Target, a DUF3455 domain-containing protein: MRQLTIVILGLCASVTLAGHHEAGEGEDHTSAAWQIKAYSTAAPDFIGNFATVIGSDGSVLREGSNGWVCQSANPRPVPETGWGSAHEAMAACHDGEGMKWMMGYMAGKAPVLERDTFMWMLHGDMGEDNTTAGVLNKEDAAPGQWIESGPHLMLMPKDPSSLAKYPTDFTTGAPYVMFANTPYAHLMIPVAGYYKYQPESAPK

Starting nanobody (VHH): EVQLVESGGGLVQAGGSLRLFCAASGFTLSTYFSAWLRQAPGKRREWVALISPLDLALYADSVKDRFTISRDNAKNTVSLQMNSLKPEDTAIYFCARYRGFTITLWGQGTQVTVSS

Co-folded model of the target and the binder:
Amino acid sequence: MRQLTIVILGLCASVTLAGHHEAGEGEDHTSAAWQIKAYSTAAPDFIGNFATVIGSDGSVLREGSNGWVCQSANPRPVPETGWGSAHEAMAACHDGEGMKWMMGYMAGKAPVLERDTFMWMLHGDMGEDNTTAGVLNKEDAAPGQWIESGPHLMLMPKDPSSLAKYPTDFTTGAPYVMFANTPYAHLMIPVAGYYKYQPESAPK
Amino acid sequence: EVQLVESGGGLVQAGGSLRLFCAASGFTLSTYFSAWLRQAPGKRREWVALISPLDLALYADSVKDRFTISRDNAKNTVSLQMNSLKPEDTAIYFCARYRGFTITLWGQGTQVTVSS
């Protein structure tokens, strides 16, 4: 009776709390199930459904088949209780070349890529200084340069100088260069919902 | 208790080889991004090598093609094979563990001295 009650309650609670309506509430955000859903949905389902998922502790939570890897890309310390949402996690899906870019960023070194690579962030991110990597708080950003993005795709170039001709203004709705004139320069490609967290920056 | 312990340091002649080991206790190292860093006398600590949970490795330019980072999941260790050693490789070598993009655990370091 007690074990049957625990199983039934656990199943009901998991189904109810795993609901797609209220990501980040009442669920165990350190669980494999939560993290797989949060990170793999950072890309379209034709990518995310078949991607490897890495948990915030670095564990392989699911082995994929398509060479894409989904994980939290938030450079901040992981909360003991896990990320509050996929947006807070800065969930991202990247290919094997994208891993090289991320590792270069982590190491403070210029990425060395064999080709241009792409990274999806359909949950956006908690915000960055558009000019400078590693700025974690809005108050530390260059004036007018903080952007808390919604859904987007990124192009990480083999040669960052190839992006020199593109604008850096994130308020137009068009693709723009983040971290221009650094080894981490990449093209931000807004998609539907890009300005949902910072609507004042949308083109009007 | 969660720890990283480096070993395998010592004195070696220029052109020689040495292998460093980083043993984890209290957690499973194979699931983390792990790094080797070094600090030469009078210098800031510098990054040397990084390995992903999927065994992709990245190296500082100064050690590329001479050093190899690898993981042994059975022994719960990360290692650094150092070949063609130069006097400028003389440093204290530290093992580090990432959680996400942040180093959250350091070893105490192991001394490597390369004599000419």
């Amino acid at each position: 009776m007690r074990q049957l009650t625990i199983v039934i309650l656990g199943l009901c609670a998991s189904v109810t709390l795993a609901g797609h309506h209220e990501a980040g509430e009442g669920e165990d955000h350190t669980s494999a199930a939560w993290q797989i859903k949060a990170y793999s949905t950072a890309a379209p389902d034709f990518i995310g459904n078949f991607a490897t998922v890495i948990g915030s502790d670095g564990s392989v939570l699911r082995e994929g088949s398509n060479g894409w890897v989904c994980q939290s890309a938030n450079p901040r310390p992981v909360p003991e209780t896990g990320w509050g949402s996929a947006h807070e996690a800065m969930a991202a899906c990247h290919d094997g070349e994208g891993m090289k870019w991320m590792m270069g960023y982590m190491a403070g070194k210029a990425p060395v890529l064999e080709r241009d690579t792409f990274m999806w962030m359909l949950h956006g991110d908690m915000g960055e200084d558009n000019t400078t990597a590693g700025v974690l708080n809005k108050e530390d950003a260059a004036p007018g340069q903080w952007i808390e993005s919604g859904p987007h795709l990124m192009l990480m170039p083999k040669d960052p100088s190839s992006l020199a001709k593109y604008p850096t203004d994130f308020t137009t709705g068009a693709p723009y260069v983040m971290f221009a004139n650094t080894p981490y320069a990449h093209l931000m490609i807004p998609v539907a919902g890009y300005y949902k967290y910072q609507p004042e920056s949308a083109p009007k | 208790e969660v720890q990283l312990v480096e070993s395998g340091g010592g004195l070696v002649q220029a052109g020689g080889s040495l292998r460093l080991f980083c043993a984890a206790s209290g957690f499973t190292l194979s699931t983390y991004f792990s790094a080797w860093l070094r600090q030469a006398p009078g210098k800031r600590r510098e990054w040397v090598a990084l390995i992903s949970p999927l065994d992709l490795a990245l190296y500082a330019d100064s050690v590329k093609d001479r050093f190899t980072i690898s993981r042994d999941n059975a022994k719960n260790t990360v290692s650094l094979q150092m070949n063609s050693l130069k006097p400028e490789d003389t440093a204290i070598y530290f093992c580090a563990r990432y959680r996400g993009f942040t180093i959250t655990l350091w070893g105490q370091g192991t001394q490597v001295t390369v004599s000419s």

The site combined a methionine-rich target helix (M99, M102, M103, Y105, M106), strand residues including I54 and Q71, and loops around S56 to V60 and A73 to E80. Numbering runs sequentially along each chain, not by an antibody scheme. All structures and binding outcomes here were computed, not measured in the lab. Each round mutated the template, meaning the best nanobody so far.

Round 1 introduced Y98->I in CDR3, and the predicted verdict was a large impairment. Isoleucine still touched target M106, as tyrosine had, but the neighboring binder R99 lost its hydrogen bond to the backbone of target V78. A new backbone bond from binder Y59 to target K109 did not compensate. The aromatic ring may have helped position CDR3.

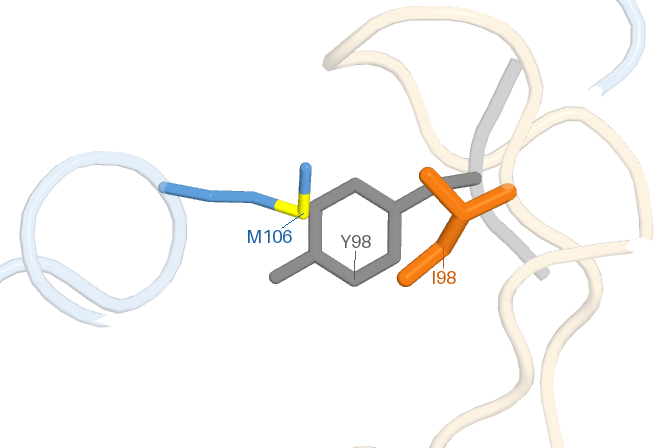
Y98->I beside target M106, with the old side chain gray, the new one orange and target residues blue. Throughout, dashed lines are the polar contacts of just the one model drawn; the text goes by what most predictions agree on, which may be fewer bonds.

When P53->H went into CDR2 in round 2, predicted binding declined steeply. Proline had rested against target G58, while the histidine variant could not be placed reliably. A compact residue that stiffens the loop probably suited this spot better than a larger, polar ring.

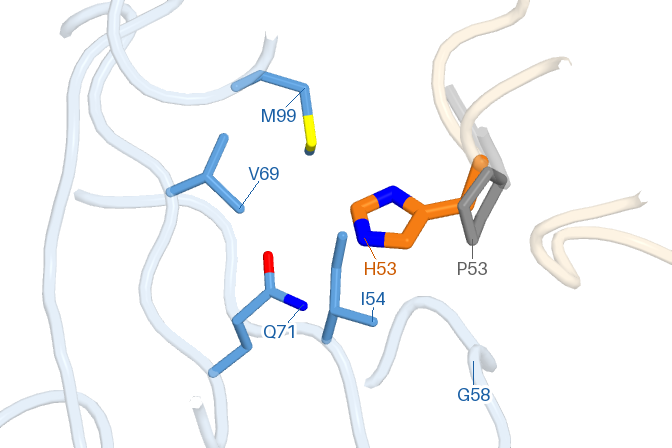
P53->H laid onto the template's pose, near target I54, G58 and Q71.

In round 3, the CDR1 variant T31->R was predicted to bind about as well as the template, which was kept. Both residues lay against target S59 and made a backbone-to-backbone hydrogen bond with it, a bond that needs no particular side chain.

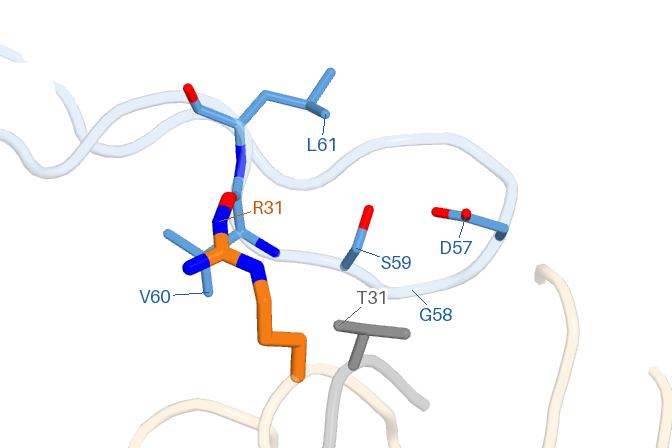
T31->R beside the target loop from D57 to L61.

With L50->W in CDR2 in round 4, the target was predicted to find the nanobody a much looser partner. Leucine had packed against target M103, and tryptophan left no dependable pose. The rigid double ring was probably too bulky to fit against the helix.

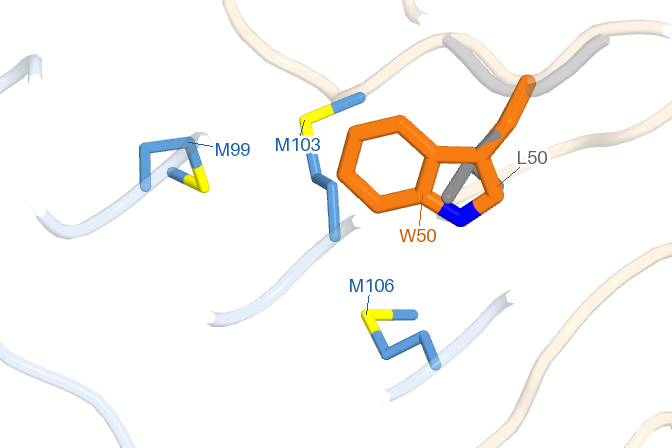
L50->W laid onto the template's pose, facing target M99, M103 and M106.

Round 5 tried Y32->S in CDR1, which seemed favorable to predicted binding and became the template. Tyrosine had leaned on target D57, whereas serine only grazed D57 and G58. Binder T31 traded its backbone bond with target S59 for a hydrogen bond to the backbone of target G58, and binder P53 reached target I54. Removing the ring may have let the loops settle differently.

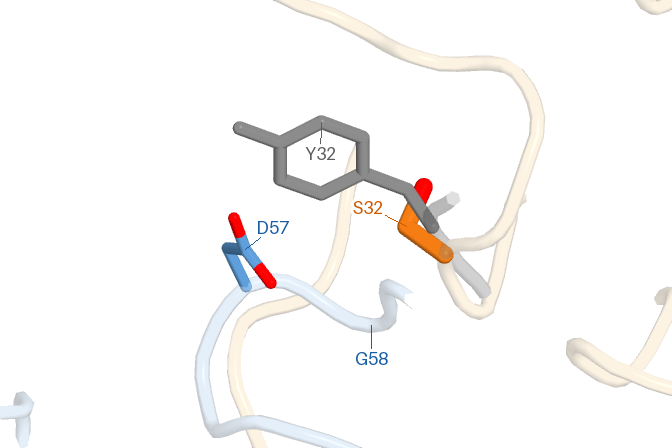
Y32->S next to target D57 and G58.

Carrying F33->Y in CDR1, the round 6 nanobody was predicted to be a stronger binder, and it became the template. Phenylalanine had contacted target M99, M103 and M106. Tyrosine kept M106 and added a hydrogen bond to target Q71, while binder L54 picked up target M99 and binder T31 lost its bond to target G58. The hydroxyl likely helped by finding a polar partner beside a greasy patch.

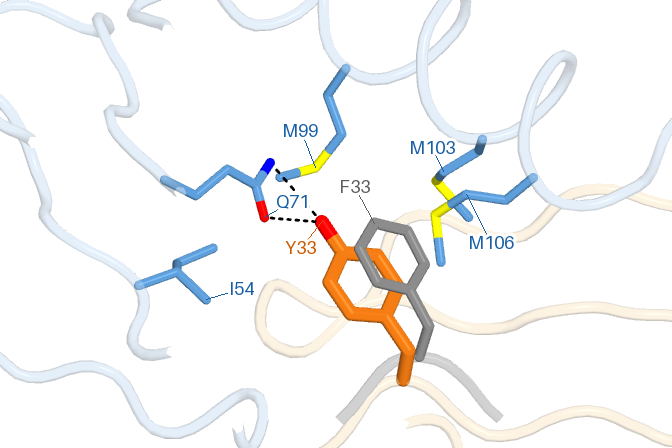
F33->Y among target Q71, M99, M103 and M106.

For L54->R in CDR2, round 7 returned a verdict of severely impaired predicted binding. Leucine had touched target I54 and M99. Arginine kept M99 and formed a salt bridge with target E63, but gave up I54. An exposed ion pair competes with water, and this one apparently could not repay the lost hydrophobic fit.

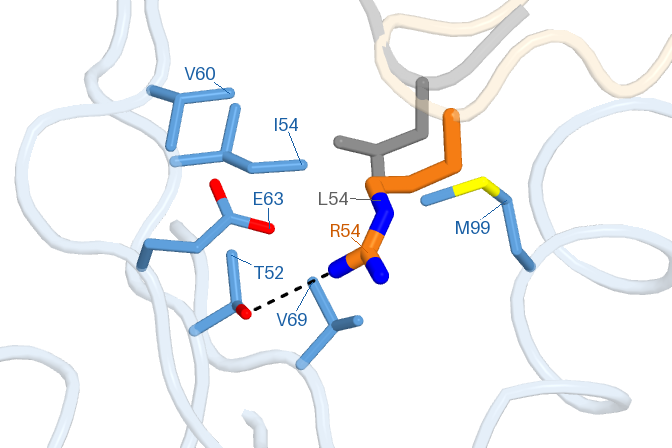
L54->R near target I54, E63 and M99.

When round 8 put L56->I into CDR2, predicted binding held steady and the template stayed. Leucine had contacted target M99, K100 and M103, and isoleucine retained only the methionines. The K100 contact seemed dispensable.

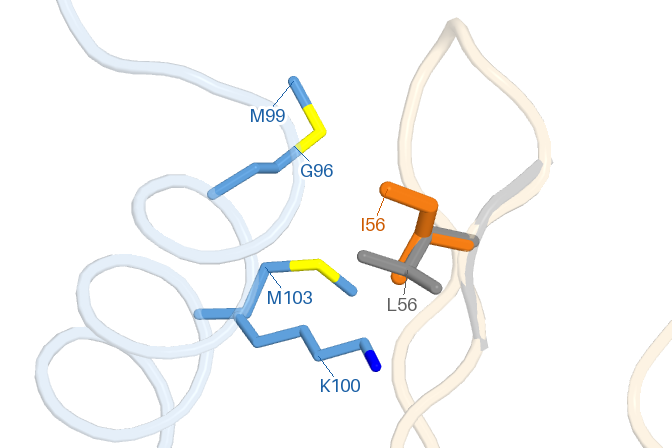
L56->I facing target M99, K100 and M103.

Round 9 revisited P53->H, now alongside binder S32 and Y33, and the variant was predicted to be a far weaker binder than the template. Proline by then touched both target I54 and G58, and histidine again yielded no reliable pose. The CDR1 changes had apparently not made it any easier to accommodate.

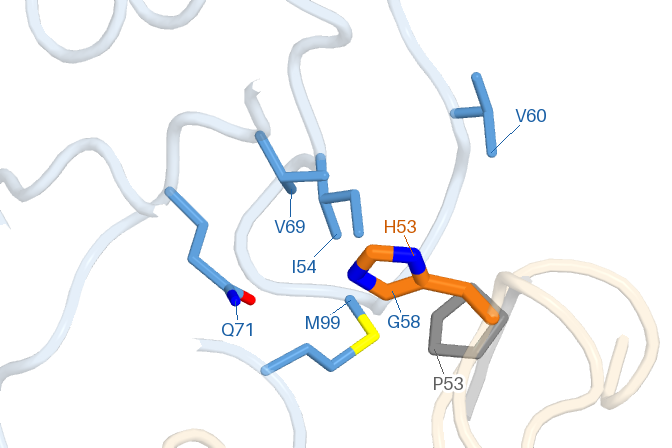
P53->H laid onto the updated template's pose, near target I54, G58 and V60.

Round 10 engineered in Y33->I, giving the target a much looser predicted partner. Tyrosine had bonded to target Q71 and packed on target M106, but the isoleucine complex was too uncertain to read contacts from. A short, branched side chain offers neither the hydroxyl nor the flat ring, and both losses may have mattered.

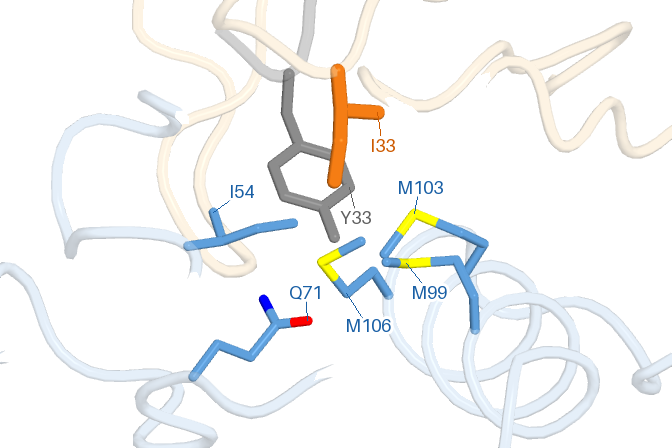
Y33->I with target Q71, M103 and M106.

In round 11, Y33->W appeared unfavorable to predicted binding, though less drastically than isoleucine. Tryptophan covered target M99, M103 and M106, much as the original phenylalanine had, but lacked the bond to target Q71. Binder T31 also came away from target S59. The series suggested that this position needed an aromatic ring, ideally one that could also bond to Q71.

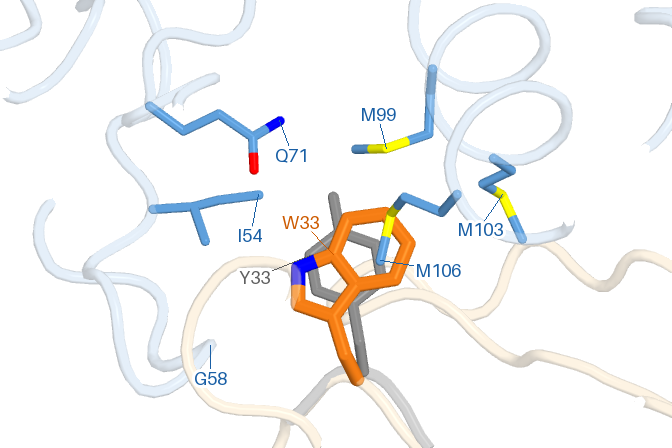
Y33->W among target Q71, M99, M103 and M106.

With F101->M in CDR3, the round 12 nanobody was predicted to bind more strongly and took over as the template. Phenylalanine had sat among target A73, P75, M102, Y105 and M106. Methionine kept all five and added target N74. Its flexible, hydrophobic chain probably followed the pocket between loop and helix better than a rigid ring.

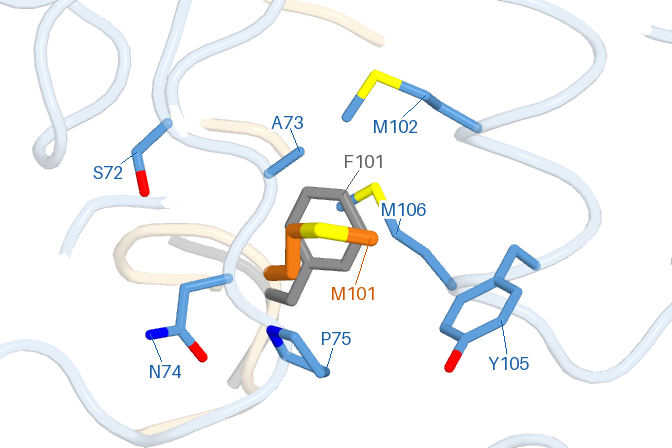
F101->M amid target A73, N74, P75, M102, Y105 and M106.

Round 13 made M101->A, and the verdict was a large drop in predicted binding. Of methionine's partners, alanine reached only target P75. Binder R99 also lost its bond to target V78, and a new hydrogen bond from binder S32 to the backbone of target D57 did not make up for it. The pocket apparently had to be filled.

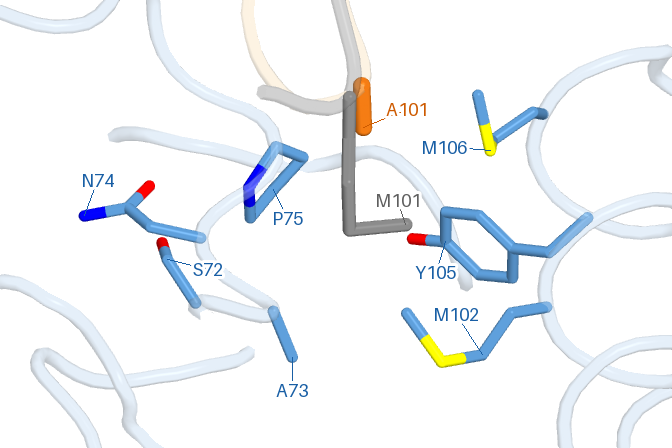
M101->A amid target A73, P75, M102, Y105 and M106.

When G100->R entered CDR3 in round 14, predicted binding fell sharply. Glycine had made a backbone-to-backbone hydrogen bond with target S56, and the arginine variant had no trustworthy pose. That close approach may have left no room for a long side chain, or required a backbone shape that favors glycine.

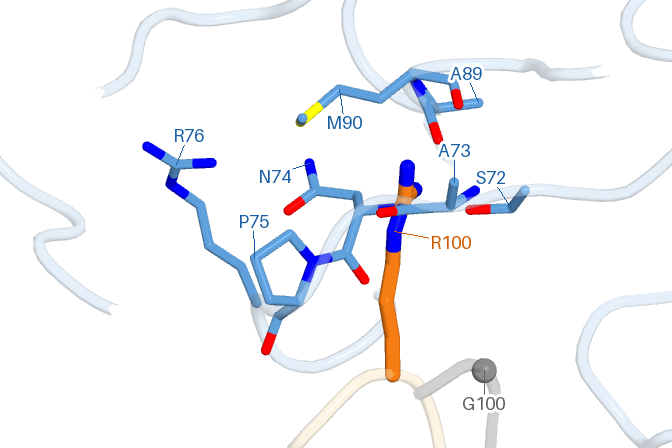
G100->R laid onto the template's pose, near target S72 to R76, A89 and M90.

As a variant of the template, L50->M in round 15 was an equally effective binder in the prediction and was not kept. Methionine extended leucine's contact with target M103 to M106 and A107, for no gain. The position seemed to accept a pliable chain of roughly leucine's size, though not tryptophan's bulk.

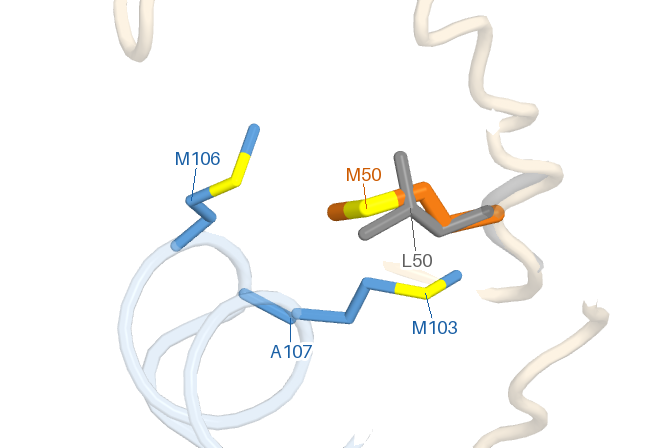
L50->M against target M103, M106 and A107.

Round 16 placed S52->R in CDR2, and the target was expected to find this a far looser partner. Serine had been tucked against target M99 and M103, while arginine produced no credible pose. A long, charged side chain probably could not fit against those methionines.

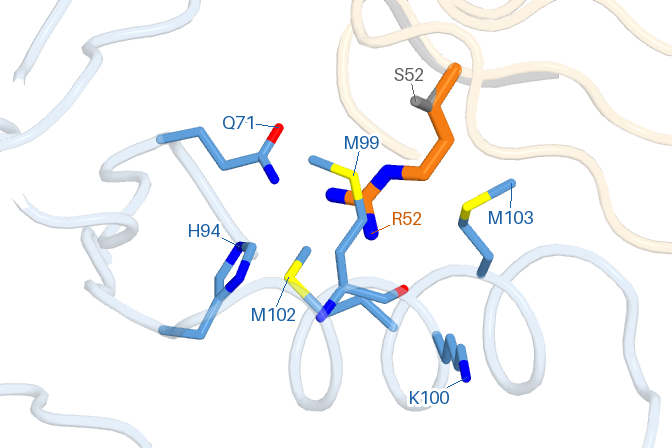
S52->R laid onto the template's pose, near target M99, K100, M102 and M103.

In round 17, L56->D seemed inconsequential for predicted binding, so leucine stayed. Like isoleucine, aspartate kept target M99 and M103 and dropped K100, forming no salt bridge with that lysine. Binder T31 regained its backbone bond with target S59, and binder Y33 gained target M99 as binder L54 lost it. Tolerance of a charge suggested a partly exposed position.

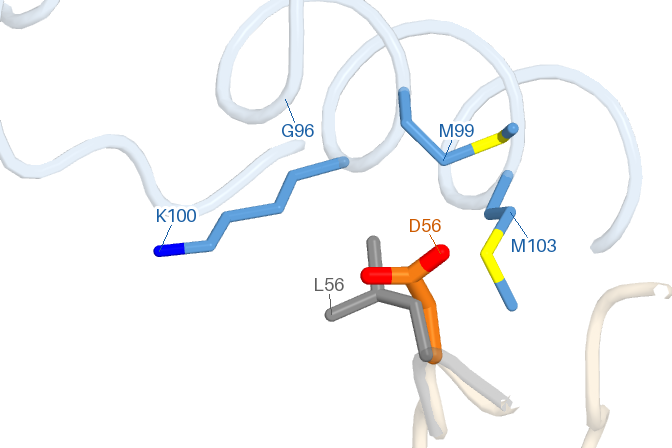
L56->D facing target M99, K100 and M103.

Carrying S32->R, the round 18 nanobody was predicted to be no different a binder from the template, which was retained. Where serine had only brushed target D57 and G58, arginine packed against D57 and hydrogen-bonded to its backbone. Since a large residue did as well as serine, the earlier gain probably came from shedding tyrosine rather than from small size.

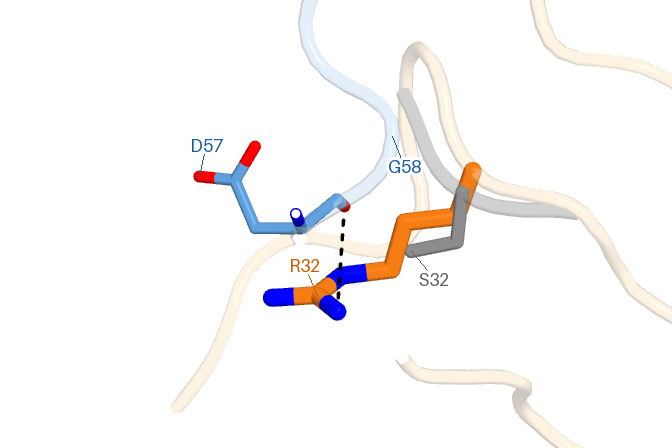
S32->R next to target D57 and G58.

The best design overall was the round 12 template, combining Y32->S, F33->Y and F101->M. It was predicted to bind far better than the starting nanobody, with a confidently modelled interface.

Final sequence: EVQLVESGGGLVQAGGSLRLFCAASGFTLSTSYSAWLRQAPGKRREWVALISPLDLALYADSVKDRFTISRDNAKNTVSLQMNSLKPEDTAIYFCARYRGMTITLWGQGTQVTVSS

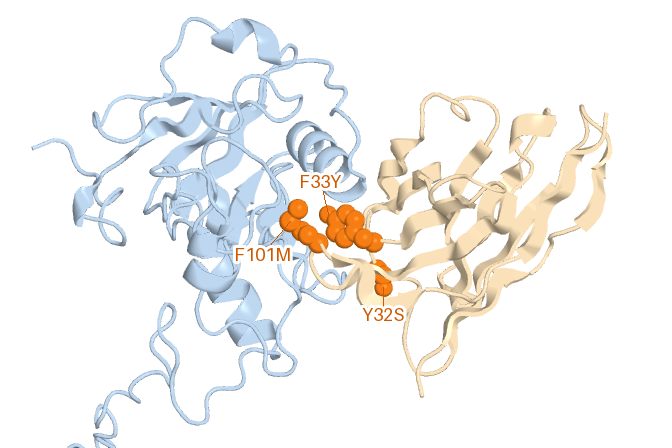
The final complex, with the target pale blue, the nanobody pale orange and side chains that differ from the start as orange spheres.

The predictions favored a binder that covered the target's methionine-rich helix with well-fitted side chains. Binder position 101 did best with methionine filling the pocket between target A73 to P75 and M102, Y105 and M106. Position 33 did best with tyrosine, packing on the helix while bonding to target Q71. Around these, the predictions favored binder Y98 against target M106, leucine or methionine at 50, a hydrophobic L54, and compact residues at S52, P53 and G100.

In the final model, binder R99 and T102 also bonded to the backbone of target V78 and P75, respectively, while binder W47, L58 and D61 met target K109, the last through a salt bridge. None of these was mutated, so their importance remained untested.

Binder positions 31 and 56 tolerated the substitutions tried, and 32 accepted serine or arginine in preference to tyrosine. The predictions argued against bulky or charged replacements in the snug spots at 50, 52, 53 and 100, against losing the rings at 33 and 98, against emptying the pocket at 101, and against trading the hydrophobic packing at 54 for a salt bridge.